Designing a minibinder against ribosomal protein uS8

The target was the bacterial small ribosomal subunit protein uS8.

Target sequence: MSVTDPIADLLTRIRNAYGAMHSTVTVSPSRMREALLHILDEEGYISGFSKDGDNIVVDLKYHENKAVVAGLKRVSKPGRRIYVGVKSIPSVQNGLGICILSTSRGILEGKKAAEIGVGGELLCEIW

Starting binder: GEEDEDEEEEIDEEEILEIAEVLKKVYGPKRKKKLLEIAKKGKVKFSKKFRKFLRERLEYEKENQ

Co-folded model of the target and the binder:
Amino acid sequence: MSVTDPIADLLTRIRNAYGAMHSTVTVSPSRMREALLHILDEEGYISGFSKDGDNIVVDLKYHENKAVVAGLKRVSKPGRRIYVGVKSIPSVQNGLGICILSTSRGILEGKKAAEIGVGGELLCEIW
Amino acid sequence: GEEDEDEEEEIDEEEILEIAEVLKKVYGPKRKKKLLEIAKKGKVKFSKKFRKFLRERLEYEKENQ
Repeated sequence: MSVTDPIADLLTRIRNAYGAMHSTVTVSPSRMREALLHILDEEGYISGFSKDGDNIVVDLKYHENKAVVAGLKRVSKPGRRIYVGVKSIPSVQNGLGICILSTSRGILEGKKAAEIGVGGELLCEIW
Repeated sequence: GEEDEDEEEEIDEEEILEIAEVLKKVYGPKRKKKLLEIAKKGKVKFSKKFRKFLRERLEYEKENQ
């Protein structure tokens, strides 16, 4: 069958592409993937993304030939999902990094999720 | 050892201000503002590995303005 966890797949592709110093990564579009990419773009962890035919091309961000992402930790994985309540949303690097959650209100950055009072599946931490 | 890289280190005021400018250049003014707000609330602590990442960026910026 098709990919059963497109968010985990996207995060793995991004982490690997940064590790290999690639300029772009190409993925299939979905509403959840686009929502996650929008957060990364807003937070400055990618240069942007755009549709190219039936695909999304993610422009990875480098500053002075170094990736802007210091770390990306996958938390929830297909074999082991991790959920957090509002009070358990982690603070990444003293608050300078972010975490990303899948919630009843959609894919949200952790501080935003805390502001509106929802918890959810903790997808990743990035800094 | 490798475990030491996950230990948090306190960042002094002068380094915070230097890092804030690097964050603005790399990520934009929102990230700079975020760091300064954290500093207002208390001590700024990052993992050793993350501090090293930021320090390398700071040194590069000083050499290549």

All structures and binding outcomes described here were predicted by computation, and none was measured in an experiment.

The first mutant combined Arg31Val and Ser47Gly. The binder's Arg31 had hydrogen-bonded to the target's Tyr45 and Glu43 backbone and rested against its Leu96, while Ser47 had hydrogen-bonded to target Gln93. Predicted binding was greatly reduced, and the starting design remained the current lead. No reliable binding arrangement emerged. Both new side chains lack hydrogen-bonding groups, so either mutation could have been responsible.

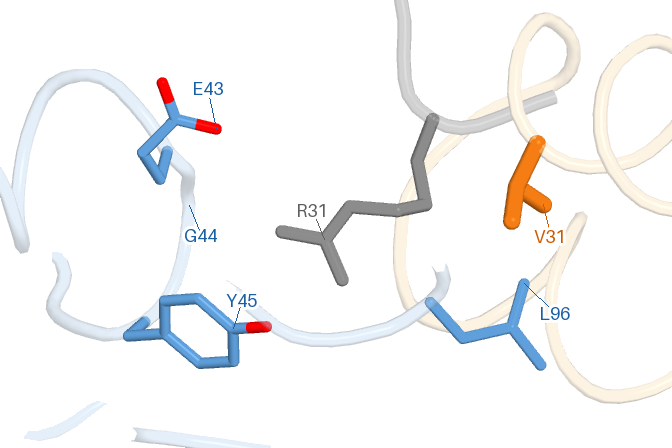
Arg31Val near target Glu43, Tyr45 and Leu96, with the old side chain gray, the new one orange and target residues blue. These views use one predicted model apiece and draw its polar contacts as dashes; some don't hold up in repeat predictions, and the text doesn't count them.

Next came Tyr27Lys with Ile38Val. Tyr27 had lain against target Tyr45 and Val68, hydrogen-bonding to the latter's backbone, and Ile38 had covered target Asn94, Gly95 and Leu96. The modelled interaction became much weaker. The binder could not be placed with confidence, perhaps because a charge and a shorter side chain both reduced nonpolar packing.

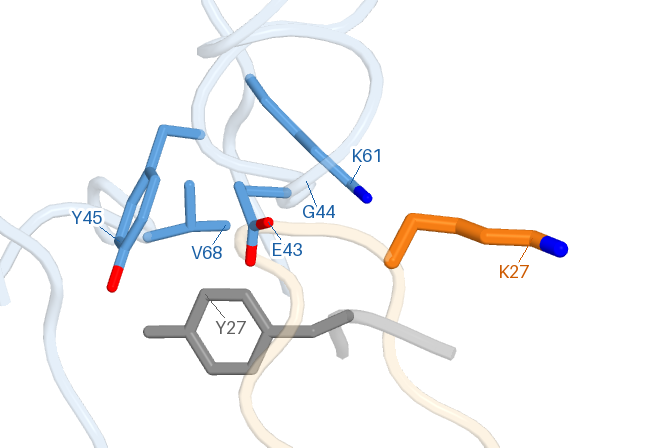
Tyr27Lys, overlaid on the earlier pose, near target Tyr45 and Val68.

Tyr27Asp altered the same tyrosine, together with Arg57Ile, at an arginine that had touched target Lys66. Predicted binding fell sharply, and the pose was again uncertain. A carboxylate probably suits the surface around target Val68 poorly, though the mutation at 57 may also have contributed.

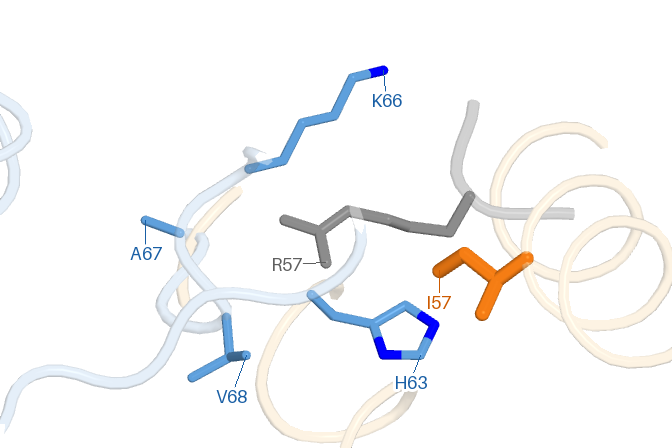
Arg57Ile, overlaid on the earlier pose, near target His63 and Lys66.

Lys45Leu and Tyr60Trp replaced a binder lysine whose backbone had bonded to target Asn94 and a tyrosine that had leaned on target Glu64. Predicted binding was essentially unchanged, so neither was kept. Leu45 retained the backbone bond, which needs no particular side chain. Trp60 added a hydrogen bond to Glu64, and binder Lys34 gained a salt bridge with target Glu43, with no evident benefit.

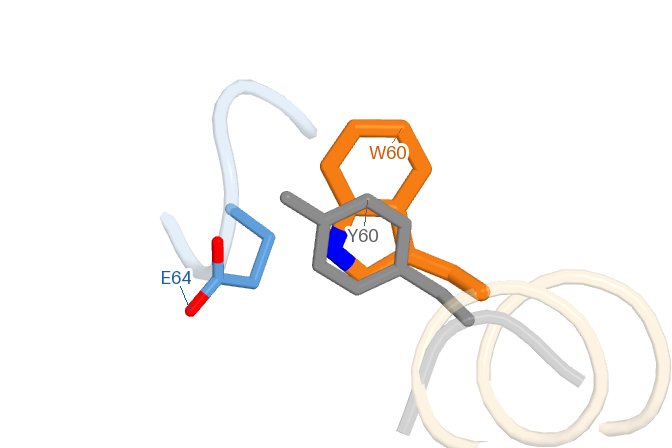
Tyr60Trp beside target Glu64.

The following mutant carried Val26Met and Phe50Tyr. Val26 had contacted target His63 and Val68, and Phe50 had sat among target Ala70, Gln93, Leu96 and Trp127. The modelled interaction grew stronger, and this became the current lead. Both new residues kept those neighbours, and the Met26 backbone gained a hydrogen bond to target Lys61. The larger side chains may have filled their sites better, but their contributions could not be separated.

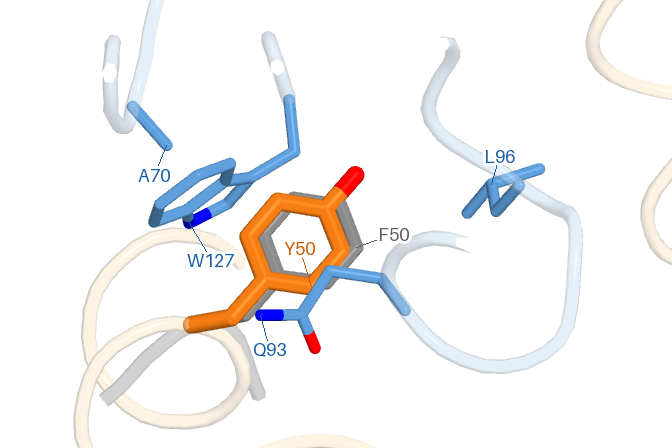
Phe50Tyr among target Ala70, Gln93, Leu96 and Trp127.

Lys25Asn was then paired with Lys34Ile. Lys25 had only grazed target His63, whereas Lys34 had bonded to the target's Gly95 backbone and lain along Leu96. Predicted binding was reduced. Asn25 gained a backbone hydrogen bond to His63, but Ile34 hardly reached Gly95 or Leu96. Losing lysine's length and amino group probably outweighed the gain.

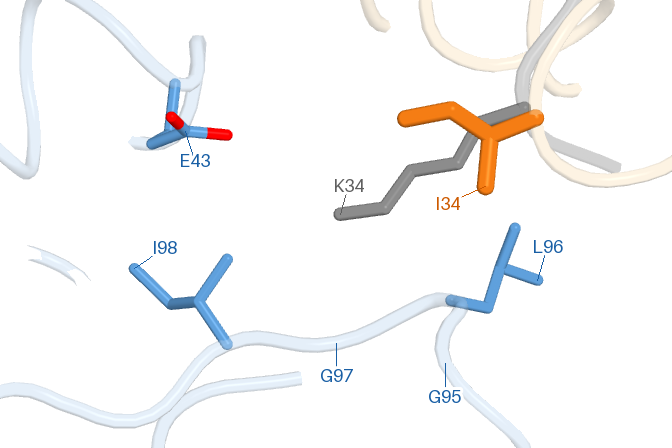
Lys34Ile near target Gly95 and Leu96.

Lys25Tyr, Val44Gln and Ser47Pro came together. The binder's Lys25 and Val44 had brushed target His63 and Asn94, respectively, and Ser47 had bonded to target Gln93 through both backbone and side chain. The modelled interaction weakened severely, leaving no trustworthy pose. Proline is a plausible cause, since it has neither a backbone NH nor a hydroxyl to offer Gln93.

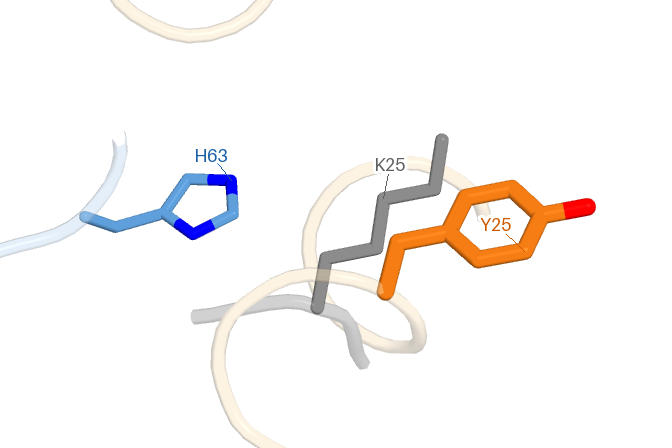
Lys25Tyr, overlaid on the earlier pose, beside target His63.

Leu23Thr and Arg57Glu followed. In the current lead, Leu23 had touched target Leu96, and Arg57 had met target Lys66 and bonded to the Ala67 backbone. This pair reduced predicted binding. Thr23 made only faint contact with Leu96, while Glu57 exchanged arginine's partners for target His63. A new salt bridge from binder Glu56 to Lys66 apparently did not compensate.

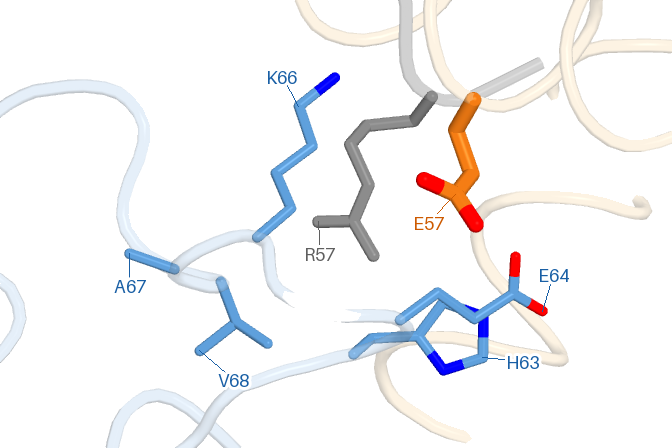
Arg57Glu near target His63, Lys66 and Ala67.

Ser47Thr and Arg57His changed the serine bonded to target Gln93 and the arginine that had engaged target Lys66 and Ala67. Predicted binding improved, and the mutant became the current lead. Thr47 preserved the bonds to Gln93. His57 kept arginine's contacts and added packing and a hydrogen bond with target His63, while binder Arg31 gained a salt bridge to target Glu43. Adding partners while retaining the old ones probably helped, though neither mutation was tested alone.

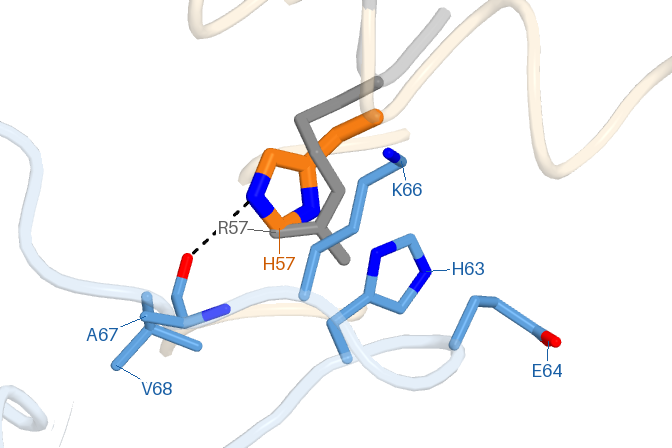
Arg57His near target His63, Lys66 and Ala67.

Lys45Val and Phe46Leu altered the binder strand, where Lys45 had bonded through its backbone to target Asn94 and Phe46 had covered target Gln93, Asn94 and Leu96. The modelled interaction got weaker. Val45 kept the backbone bond, but Leu46 no longer reached Asn94. Binder Leu35 gained contact with Leu96 as Arg31 lost it, so the cost may have come from rearranged packing.

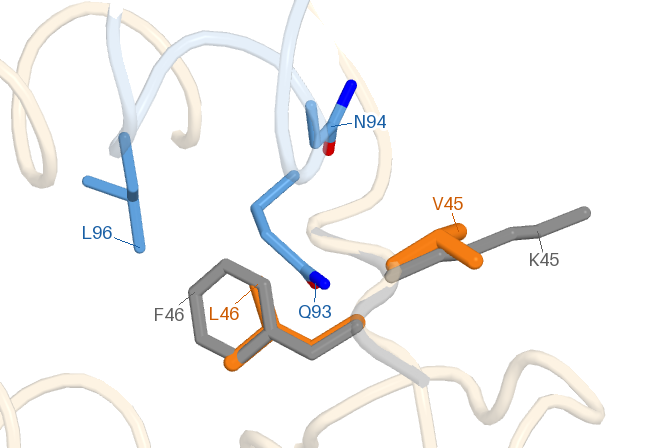
Phe46Leu and Lys45Val near target Gln93, Asn94 and Leu96.

Another mutant combined Gly1Asn, Tyr27Ile and Lys45Val. Gly1 had no lasting target contact, and Lys45 had its backbone bond to target Asn94. Tyr27 had touched target Gly44, Tyr45 and Val68, bonding to the Val68 backbone. Predicted binding stayed about level, and the current lead was retained. Asn1 remained free and Val45 kept its bond. Ile27 gave up Val68 but still met Gly44 and Tyr45, and its backbone bonded to target Lys61 in place of Met26's. The aromatic ring thus seemed dispensable.

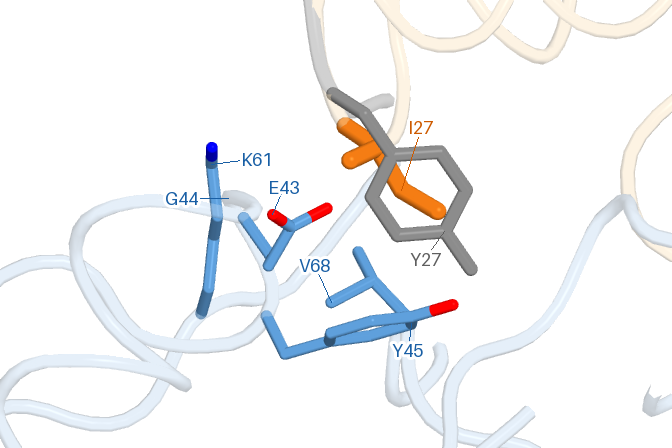
Tyr27Ile near target Gly44, Tyr45, Lys61 and Val68.

Leu23Phe, Lys34Arg and Tyr50Phe replaced residues that had all touched target Leu96, with Lys34 also bonded to target Gly95. A large drop in predicted binding followed. Phe23 still met Leu96, but Arg34 and Phe50 did not. Arg34 formed a salt bridge with target Glu43 while approaching the like charge of target Lys111. Repulsion and poorer coverage of Leu96 were both plausible causes.

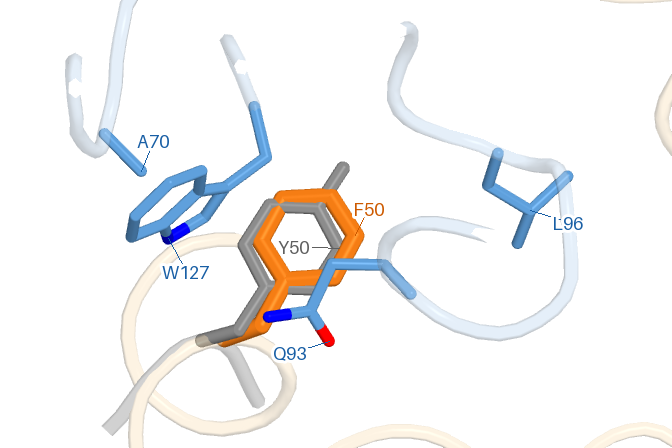
Tyr50Phe among target Ala70, Gln93, Leu96 and Trp127.

Tyr27Ile returned, now with Lys43Pro. Tyr27 had spanned target Gly44, Tyr45 and Val68, and binder Lys43 had only skimmed target Asn94. The modelled interaction was far weaker. Ile27 kept the packing but made no hydrogen bond, and Pro43 had no stable contact. Because Ile27 had been tolerated earlier, proline may have distorted the binder's loop.

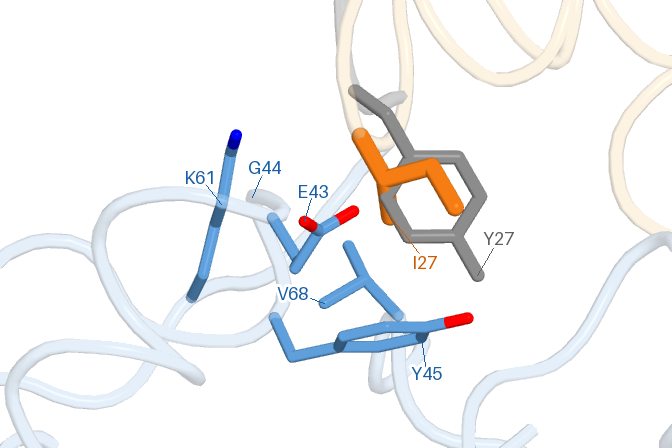
Tyr27Ile near target Gly44, Tyr45 and Val68.

Met26Phe came with Lys43Glu. Met26 had contacted target His63 and Val68 and bonded to Lys61, while binder Lys43 had lain at the fringe of target Asn94. Predicted binding was strongly reduced. Phe26 lost Val68, and binder His57 lost its hydrogen bonds to target His63 and Ala67. The rigid ring may have disturbed this shared site, although the charge reversal at 43, which changed no contact there, could also have mattered.

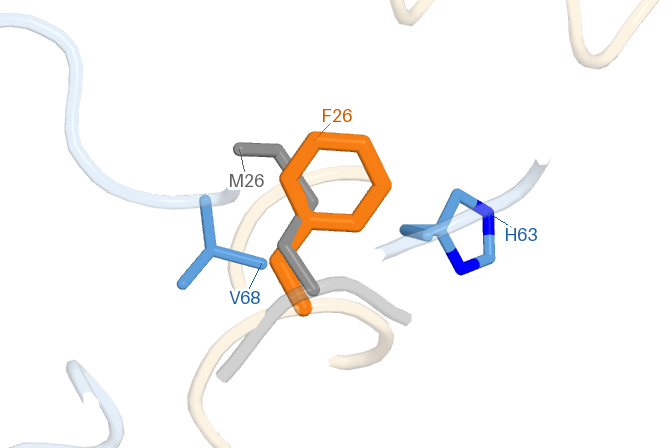
Met26Phe beside target His63 and Val68.

Met26Val and Phe53His changed that same methionine and a phenylalanine that had stretched across target Ala67, Val68, Val69 and Ala70. The modelled interaction weakened greatly. Val26 kept methionine's contacts, but His53 retained only Ala70. A smaller, polar ring probably served this nonpolar stretch poorly.

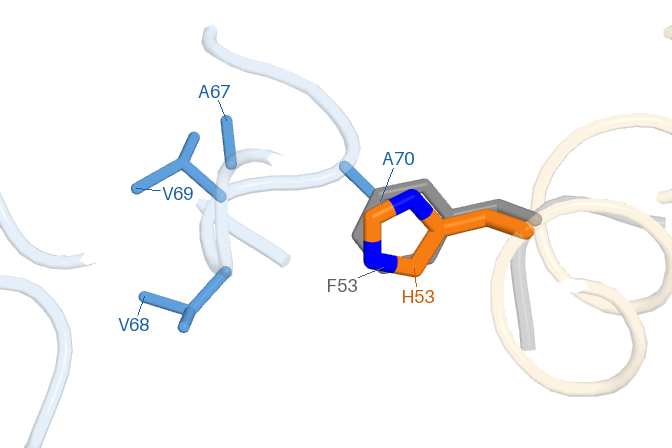
Phe53His near target Ala67, Val68, Val69 and Ala70.

Tyr27Ile, Phe46Leu and Tyr60Leu exchanged aromatic residues for aliphatic ones. Tyr27 had touched target Gly44, Tyr45 and Val68, Phe46 had covered target Gln93, Asn94 and Leu96, and Tyr60 had met target Glu64 and Lys66. Predicted binding was improved, making this the current lead. Ile27 contacted Gly44 and Tyr45 and bonded through its backbone to target Lys61, Leu46 kept only Leu96, and Leu60 retained tyrosine's partners. Binder Leu35 also reached Leu96, and Arg31 bonded to its backbone. Ile27 and Leu46 had each appeared in mutants that failed to improve, so the gain may reflect Leu60 or the combination. The contacts do not settle which.

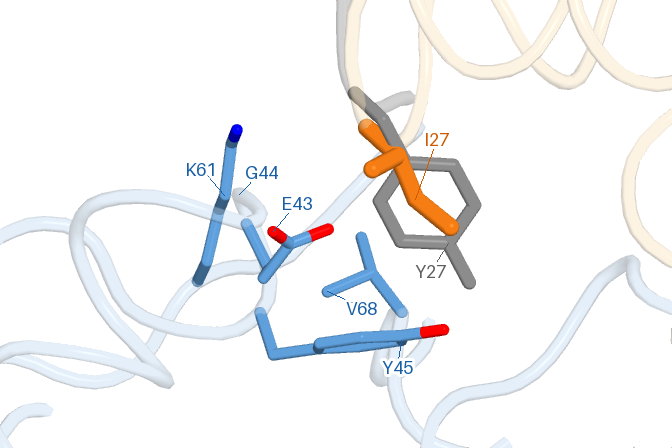
Tyr27Ile near target Gly44, Tyr45, Lys61 and Val68.

That mutant was the best overall, with a confidently modelled interface and predicted binding far stronger than at the start. It carried Val26Met, Tyr27Ile, Phe46Leu, Ser47Thr, Phe50Tyr, Arg57His and Tyr60Leu.

Final binder: GEEDEDEEEEIDEEEILEIAEVLKKMIGPKRKKKLLEIAKKGKVKLTKKYRKFLREHLELEKENQ

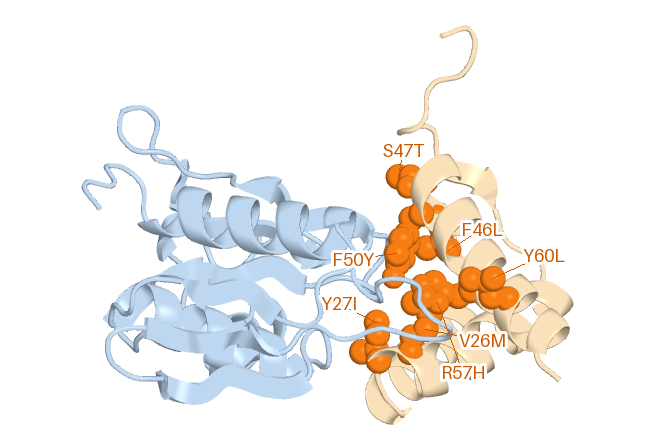
The final complex, with the target pale blue, the binder pale orange and side chains that differ from the start as orange spheres.

The predictions favor surrounding target Leu96 with nonpolar surface, supplied by binder Leu23, Leu35, Ile38, Leu46 and Tyr50, and covering target Val68 to Ala70 with Phe53. Methionine at binder position 26 and isoleucine or tyrosine at 27 suit the neighbouring patch, and leucine suffices at 60. The favored polar anchors are Arg31 toward target Glu43, Lys34 toward Gly95, a small hydroxyl residue at 47 toward Gln93, and His57 toward His63 and Ala67. Binder position 45 appears to contribute mainly its backbone.

With the caution that mutations were always tested in groups, the predictions argue against charge at binder position 27, a bulky ring at 26, polar residues at 23 or 53, replacing Arg31 or Lys34, proline or glutamate at 43, and proline or glycine at 47.